A shallow helical surface poses an awkward chemical problem, because a binder has to cover its nonpolar side chains while leaving nearby charges either a partner or access to water. The site on this target, a nucleotide kinase, mixed small hydrophobic residues with serines and long, basic side chains. The structures and outcomes described here all came from computation, and nothing was measured at the bench.

The target sequence: MNALDTQVGGSHYKNMRFQPIELISLLGLDFFQGNVVKYVSRHHEKGGREDLDKARHYCQLAMSYGYGRERLPTKAQTARIAVFVSMNSLPAYTAKRFSRLISEGLMCRNWDLAMEIIDEITQGYDAQACSTDN

The starting design, a helical minibinder of 71 residues: MSANQEARRFAIQFLEEVLKELAESDGDDDETNEDYRLLAEDLRFLQRMQEEEEERSESNEADDEADEADQ

Computed backbone of the complex, before any changes:
């Protein structure tokens, strides 16, 4: 039971984080797309570089095993992606790219583009880590 | 300050546009109403976060006098 947190008390609304599983369900993402969203959205809080590597690997698996039709999110779905970004305090290097990763990469099933965007996110992660090492 | 504030501001502006479009829609009443309700709640939530961030940085202790009407 992972941060699904039901700190219901109602005493402060900060407990109403928008979880990756909720976004995955709302967008109807498949197993591969969903795992990409999960790992990219949490890497800064948990697995760091390793999570980004896993996300990239799921894109490679989707190229081999995934099926389905490309599609675009509706405007309502696109708005929910933006809400997700704002509620989860994604790092700038991720937040700038998250909507495009989902809509143009994952949902359009453009796996090369998705991996390119993940590589850009990984570069931002690495650059941030290096700058503290100055 | 930069990325989080920009993301929130962008989300608020985008939600306002989508809500306007949904309000003008004459499609399925139940599904359109549900989308509208969910997005409107998101908008209010983000606006309140923005307001609280402003009040907190201005530290005007009196602000939590808590609905004097509630007494």
């Amino acid at each position: 039971m992972n941060a699904l947190d039901t700190q219901v008390g109602g005493s402060h609304y900060k407990n109403m984080r928008f979880q990756p599983i909720e976004l995955i369900s709302l967008l109807g993402l498949d197993f591969f797309q969903g795992n990409v969203v999960k790992y990219v959205s949490r890497h800064h809080e948990k697995g760091g570089r390793e999570d980004l590597d896993k996300a990239r690997h799921y894109c490679q698996l989707a190229m081999s095993y995934g099926y389905g039709r490309e599609r675009l999110p509706t405007k309502a779905q696109t708005a929910r992606i933006a809400v997700f970004v704002s509620m989860n305090s994604l790092p700038a290097y991720t937040a700038k790219r998250f909507s495009r990763l989902i809509s143009e990469g994952l949902m359009c099933r453009n796996w090369d583009l998705a991996m390119e965007i993940i590589d850009e996110i990984t570069q931002g992660y690495d650059a941030q880590a290096c700058s503290t090492d100055n | 300050m930069s990325a989080n504030q920009e993301a929130r501001r962008f989300a608020i502006q985008f939600l306002e546009e989508v809500l306007k479009e949904l309000a003008e829609s004459d499609g399925d009443d139940d599904e359109t109403n549900e989308d509208y309700r969910l997005l409107a709640e998101d908008l209010r939530f983000l606006q309140r976060m923005q307001e609280e961030e402003e009040e907190r940085s201005e530290s005007n202790e009196a602000d939590d006098e808590a609905d004097e009407a509630d007494q």

Trial 1 made the replacement N4R near the beginning of the binder's first helix. The starting design had no reliable placement on the target, so Asn4 had no assignable partners. The variant underperformed the start in silico and was dropped. It too lacked a settled position, suggesting that a long cationic side chain here supplied no anchor.

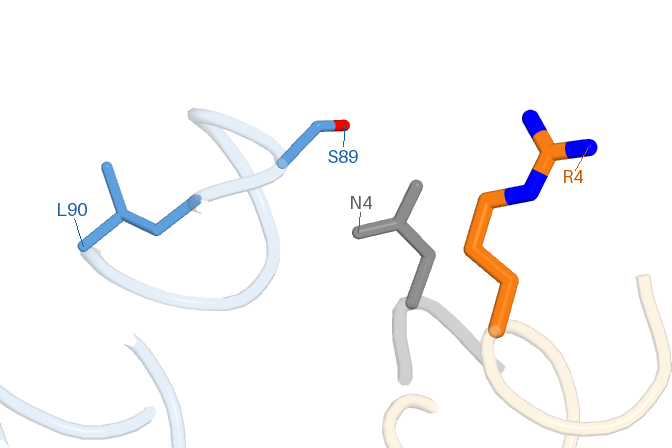
N4R near target Ser89 and Leu90, with the old side chain in gray, the new one in orange and target residues in blue. Here and below, any dashes link polar atoms that lie close in one sampled model; the text follows the consensus of the predictions, so the two can differ.

In trial 2, L15M exchanged a leucine midway along the same helix, also without defined contacts, for flexible, unbranched methionine. This underperformed the starting design. The binder's position remained uncertain, leaving no contacts from which to read a cause.

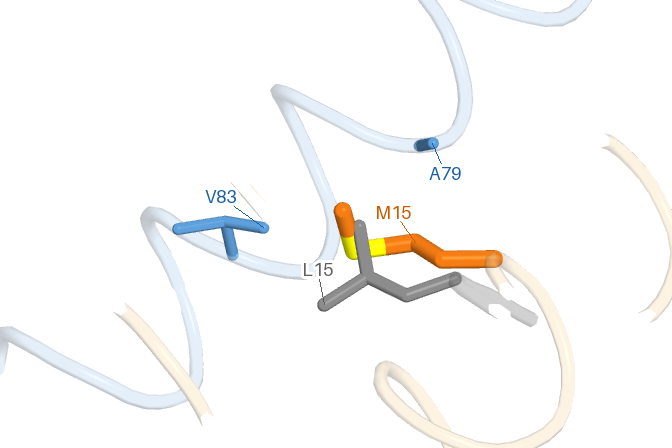
L15M beside target Ala79 and Val83.

Trial 3, V18E, put a carboxylate in place of the binder's Val18, whose partners were likewise unknown. The computation had it underperforming the start. No dependable complex emerged, although giving up a nonpolar side chain may have removed surface useful for packing.

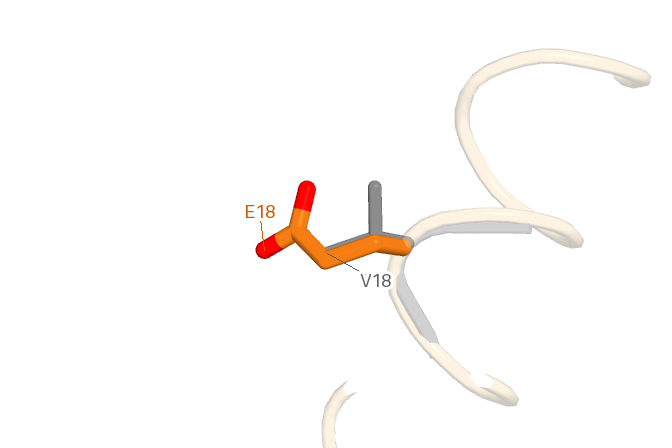
V18E, with the old binder laid onto the new pose and no target residue close enough to draw.

Trial 4 made the opposite kind of exchange, E21W, turning a first-helix glutamate with no established partner into a large aromatic residue. It also underperformed. The binder still had no clear placement, so added hydrophobic bulk at this position apparently did not help.

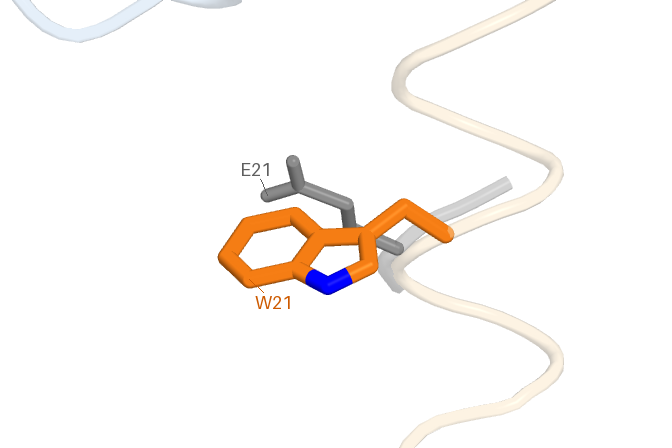
E21W, with the old binder superimposed on the new pose and no target residue within range.

Trial 5 returned to the binder's Leu15, still without assigned contacts, and shortened it with L15V. The variant outperformed the start by a wide margin in silico and became the best design so far. The binder now took up a defined position, in which its Val15 just grazed target Ala79 and Val83. Such light contact seemed unlikely to account for the gain by itself. More probably, compact valine let the helix settle against the target where the longer leucine and methionine got in the way.

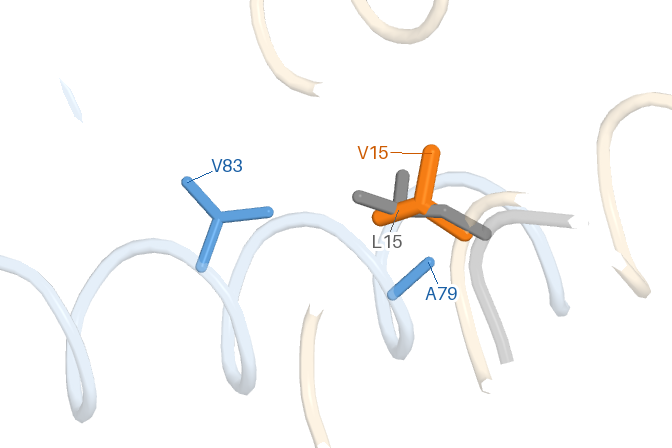
L15V next to target Ala79 and Val83.

With L15V carried forward, trial 6 introduced M49V in the binder's second helix, where Met49 had no lasting contact with the target. The two designs performed about equally, and methionine stayed. Valine found no partner either, and although binder Phe45 lost its contact with target Met16, that loss appeared to cost little.

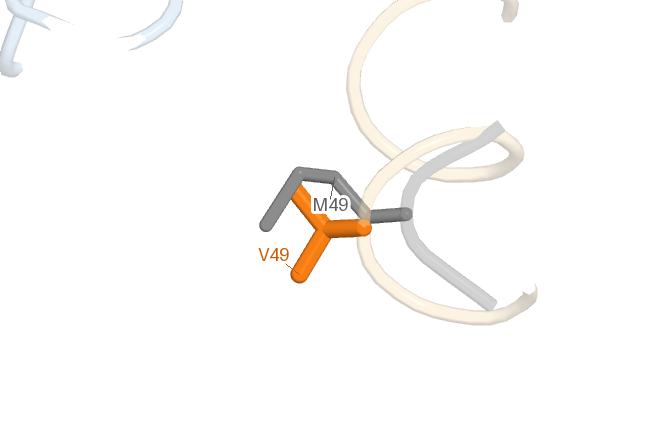
M49V, with no target residue near enough to show.

Trial 7 applied N4R to the Val15 design, in which binder Asn4 rested against target Ser89. The result underperformed the best design so far. Arginine only brushed that serine, so the shorter, neutral amide probably fitted this loop of the target more closely.

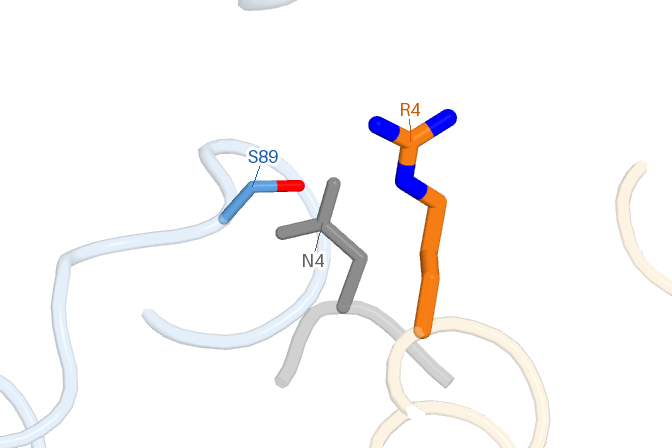
N4R alongside target Ser89.

In trial 8, E21R reversed the charge of binder Glu21, which had formed a salt bridge with target Lys75. It underperformed in silico. The new arginine lay close to the same lysine, and trading an attraction for a repulsion between positive charges was the likely cause.

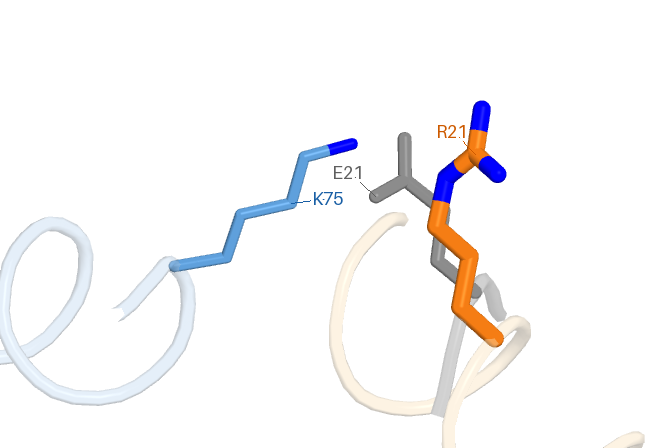
E21R and target Lys75.

Trial 9, V15A, trimmed the binder valine that lightly touched target Ala79 and Val83. This variant underperformed badly, and the binder could no longer be placed reliably. Alanine generally favors helices, so lost packing was a likelier explanation than a weakened helix. Taken with leucine and methionine, it suggested a narrow size window at position 15, with valine large enough to fill the space and short enough to avoid crowding it.

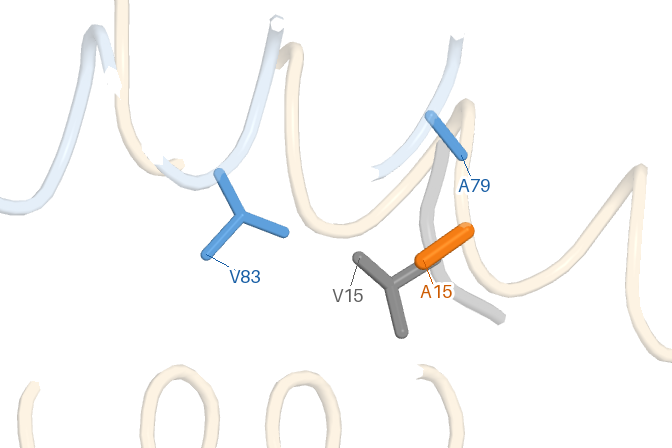
V15A with target Ala79 and Val83.

Trial 10 made L22Q in the first helix, at a leucine that had no persistent contact with the target. The design underperformed by a large margin and lost its defined placement. Direct contacts did not explain this. The leucine may have helped hold the binder's own helices together, a job for which polar glutamine is poorly suited.

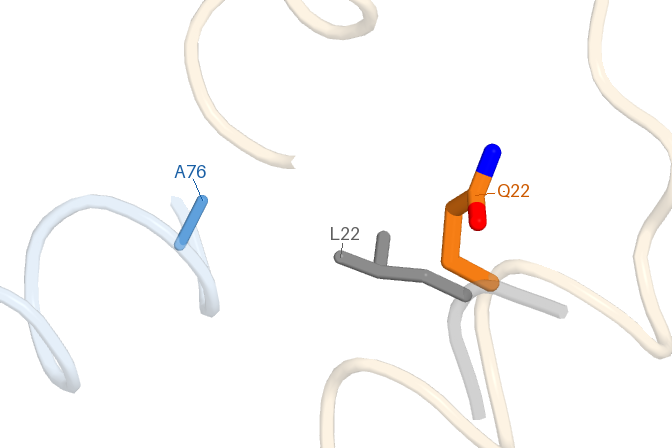
L22Q in the vicinity of target Ala76.

The replacement in trial 11 was L39I, at a second-helix leucine that lay against target Ala76, Ala79 and Arg80. In silico it greatly underperformed the best design so far, and no trustworthy arrangement of the complex remained. Isoleucine has the same atoms as leucine but branches closer to the backbone. The result therefore pointed to shape, with leucine's forked tip perhaps reaching over the small alanines in a way its isomer could not.

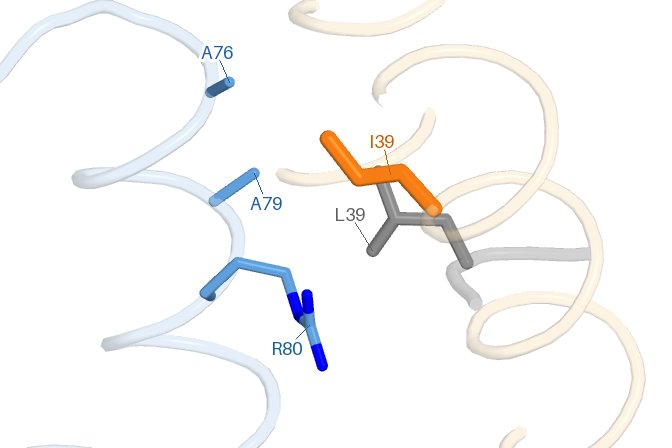
L39I among target Ala76, Ala79 and Arg80.

Trial 12, E41V, changed a second-helix glutamate that had no regular partner on the target. The variant underperformed. Valine made no stable contact of its own, although binder Arg48 now leaned on target Leu4. The contacts offered no clear reason for the decline; an exposed, beta-branched residue may simply have suited this helix less well than glutamate.

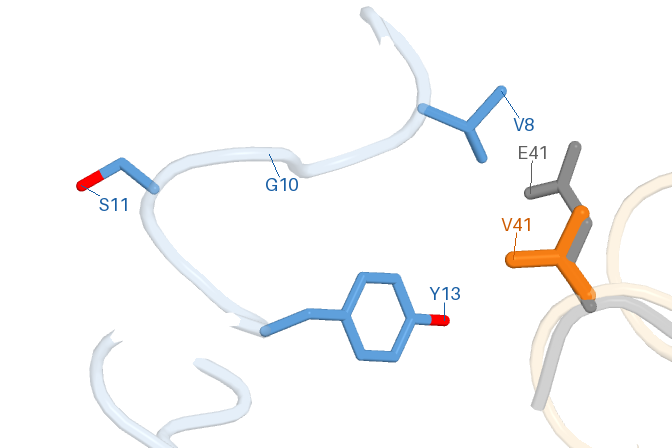
E41V with target Val8, Gly10, Ser11 and Tyr13.

In trial 13, R37E flipped the charge of binder Arg37, another second-helix residue without a sustained target contact. It came out roughly level with the best design so far and was not kept. Glutamate also stayed unengaged, and binder Phe45 again parted from target Met16. Charge seemed to matter little at a position with no partner across the interface.

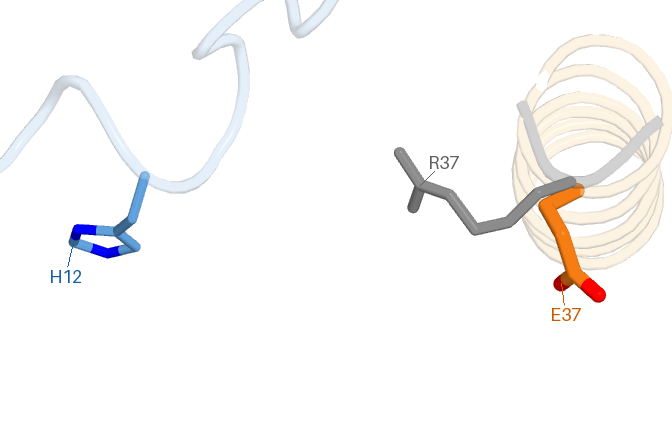
R37E near target His12.

Trial 14 added a hydroxyl, through F45Y, to the second-helix ring that sat against target Met16 and Met87. This outperformed the Val15 design in silico and was carried forward with L15V. The binder shifted on the target, and its Tyr45 packed against Met87 while leaving Met16. A ring with a polar tip may have suited a partly exposed edge, although the gain could equally have come from the overall shift.

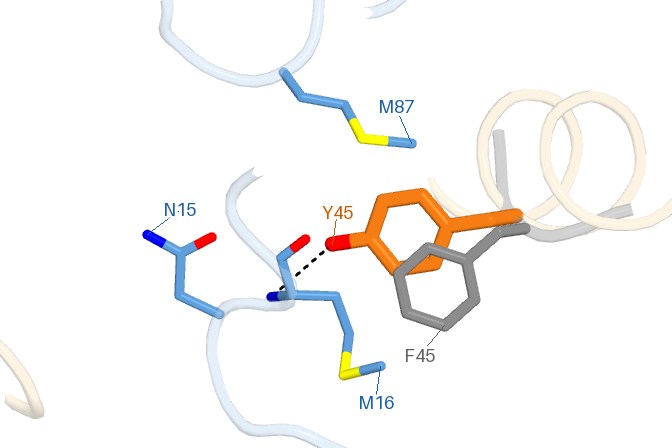
F45Y beside target Asn15, Met16 and Met87.

Trial 15 brought N4R into this new background, where binder Asn4 still lay against target Ser89. It underperformed the best design so far. As before, arginine made only glancing contact with the serine, which suggested that the shift had opened no better place for a long, charged side chain.

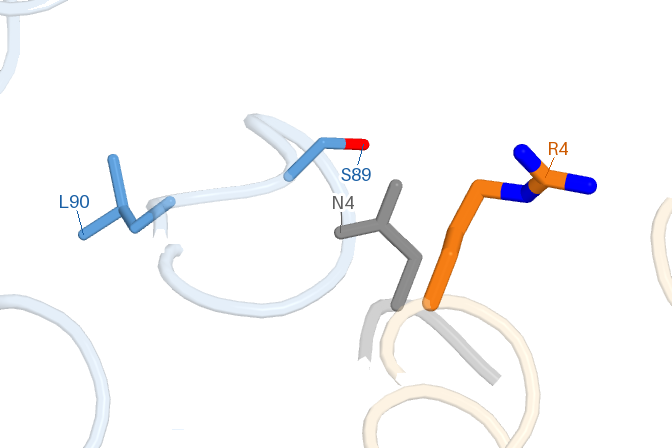
N4R next to target Ser89 and Leu90.

In trial 16, E21A cut back binder Glu21, which now both packed against target Lys75 and paired with its charge. The alanine variant underperformed, and its methyl group made no consistent contact with the target. Since alanine brought no repulsion, the comparison with arginine implied that the glutamate's interaction was useful in its own right.

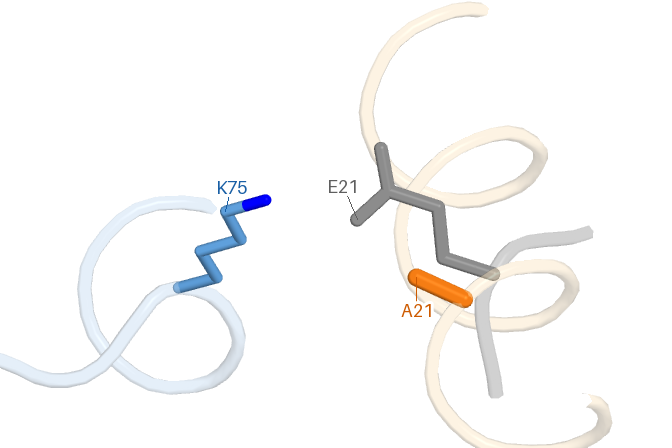
E21A opposite target Lys75.

Trial 17, A7I, enlarged a first-helix alanine that only skimmed target Ser86. The replacement outperformed the best design so far in silico and joined L15V and F45Y. Binder Ile7 nestled against target Val85, Ser86 and Ala95, probably covering nonpolar surface that alanine could not reach. That apparently outweighed the contacts lost elsewhere, between binder Asn4 and target Ser89 and between binder Phe10 and target Ala82.

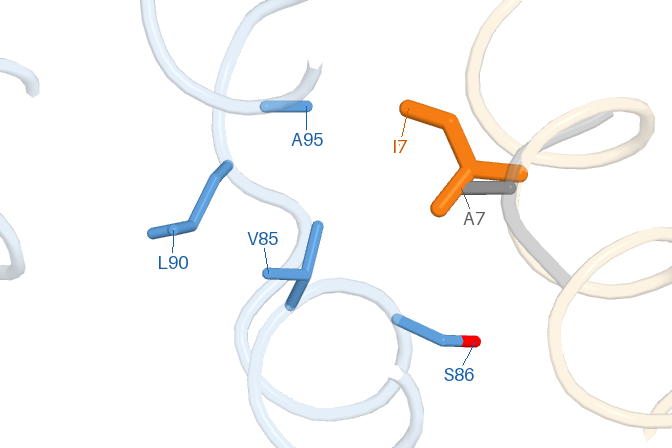
A7I among target Val85, Ser86, Leu90 and Ala95.

Trial 18 introduced A23E at a first-helix alanine that did not engage the target. Performance was essentially unchanged, so alanine was retained. The glutamate found no partner either and presumably pointed into solvent, where its charge was easily accommodated.

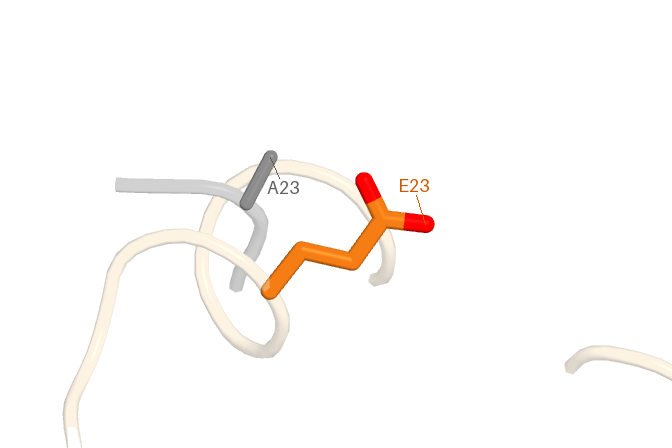
A23E, with no target residue close enough to appear.

Trial 19 made D42L in the second helix, where binder Asp42 formed a salt bridge with target Arg80 and rested on target Val83. The variant underperformed severely in silico, and its position on the target became uncertain. Leucine might have suited the valine, but it could not answer the arginine's charge. The lost ion pair, the extra bulk or both were probably responsible.

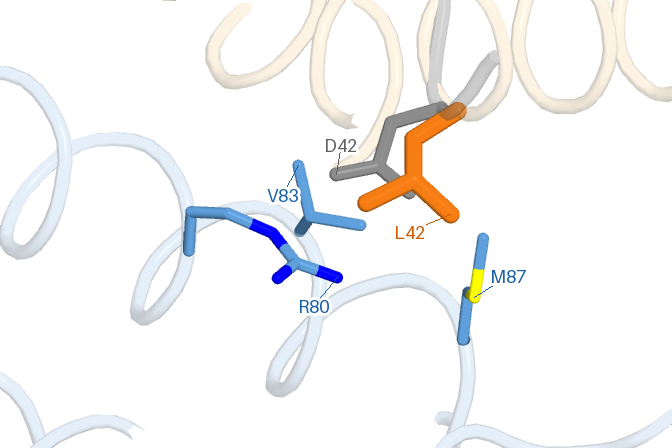
D42L, with the variant laid onto the earlier design's pose beside target Arg80, Val83 and Met87.

The best design overall was the one from trial 17, carrying A7I, L15V and F45Y. It far outperformed the starting design in silico and had a well-defined predicted interface.

Its sequence: MSANQEIRRFAIQFVEEVLKELAESDGDDDETNEDYRLLAEDLRYLQRMQEEEEERSESNEADDEADEADQ

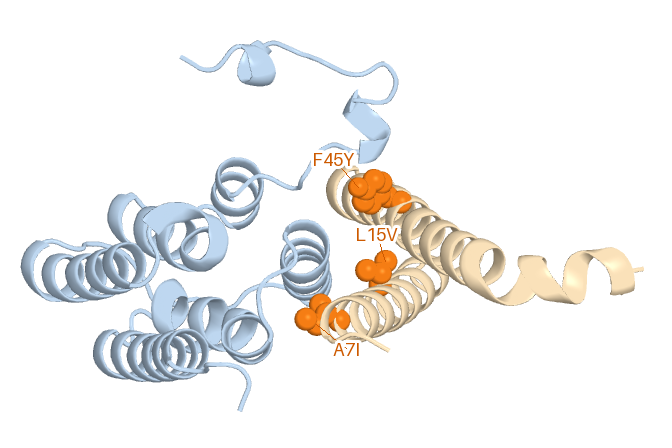
The whole final complex, with the target in pale blue, the binder in pale orange and the side chains that differ from the start as orange spheres.

The predictions favored a pair of binder helices laid against the target's helical stretch from Lys75 to Met87, with closely fitted nonpolar side chains. On the binder's first helix, position 7 did better with a larger hydrophobe, isoleucine, reaching target Val85, Ser86 and Ala95, while position 15 preferred valine to the longer and shorter residues tried. Binder Ala11 met target Ala82, binder Phe14 covered target Thr78 and Ala79, and binder Val18 lay against target Lys75, Ala76 and Ala79.

On the second helix, the predictions favored leucine at 39 against target Ala76 and Arg80, and tyrosine at 45 against target Met87. Binder Asp35 and Leu38 touched target Ala76 and Arg80 respectively, and binder Leu46 covered target Val83 and Met87, though these positions, like 11 and 14, were never varied. Acidic side chains were preferred at binder positions 21 and 42, where they paired with target Lys75 and Arg80.

The changes to avoid, by these predictions, were removing either acid, resizing the valine at 15, moving the branch at 39, or putting arginine at 4. The binder tolerated the replacements tried at 23, 37 and 49 without benefit, but Leu22 and Glu41 were better left alone, even though neither of these binder residues held a steady contact with the target.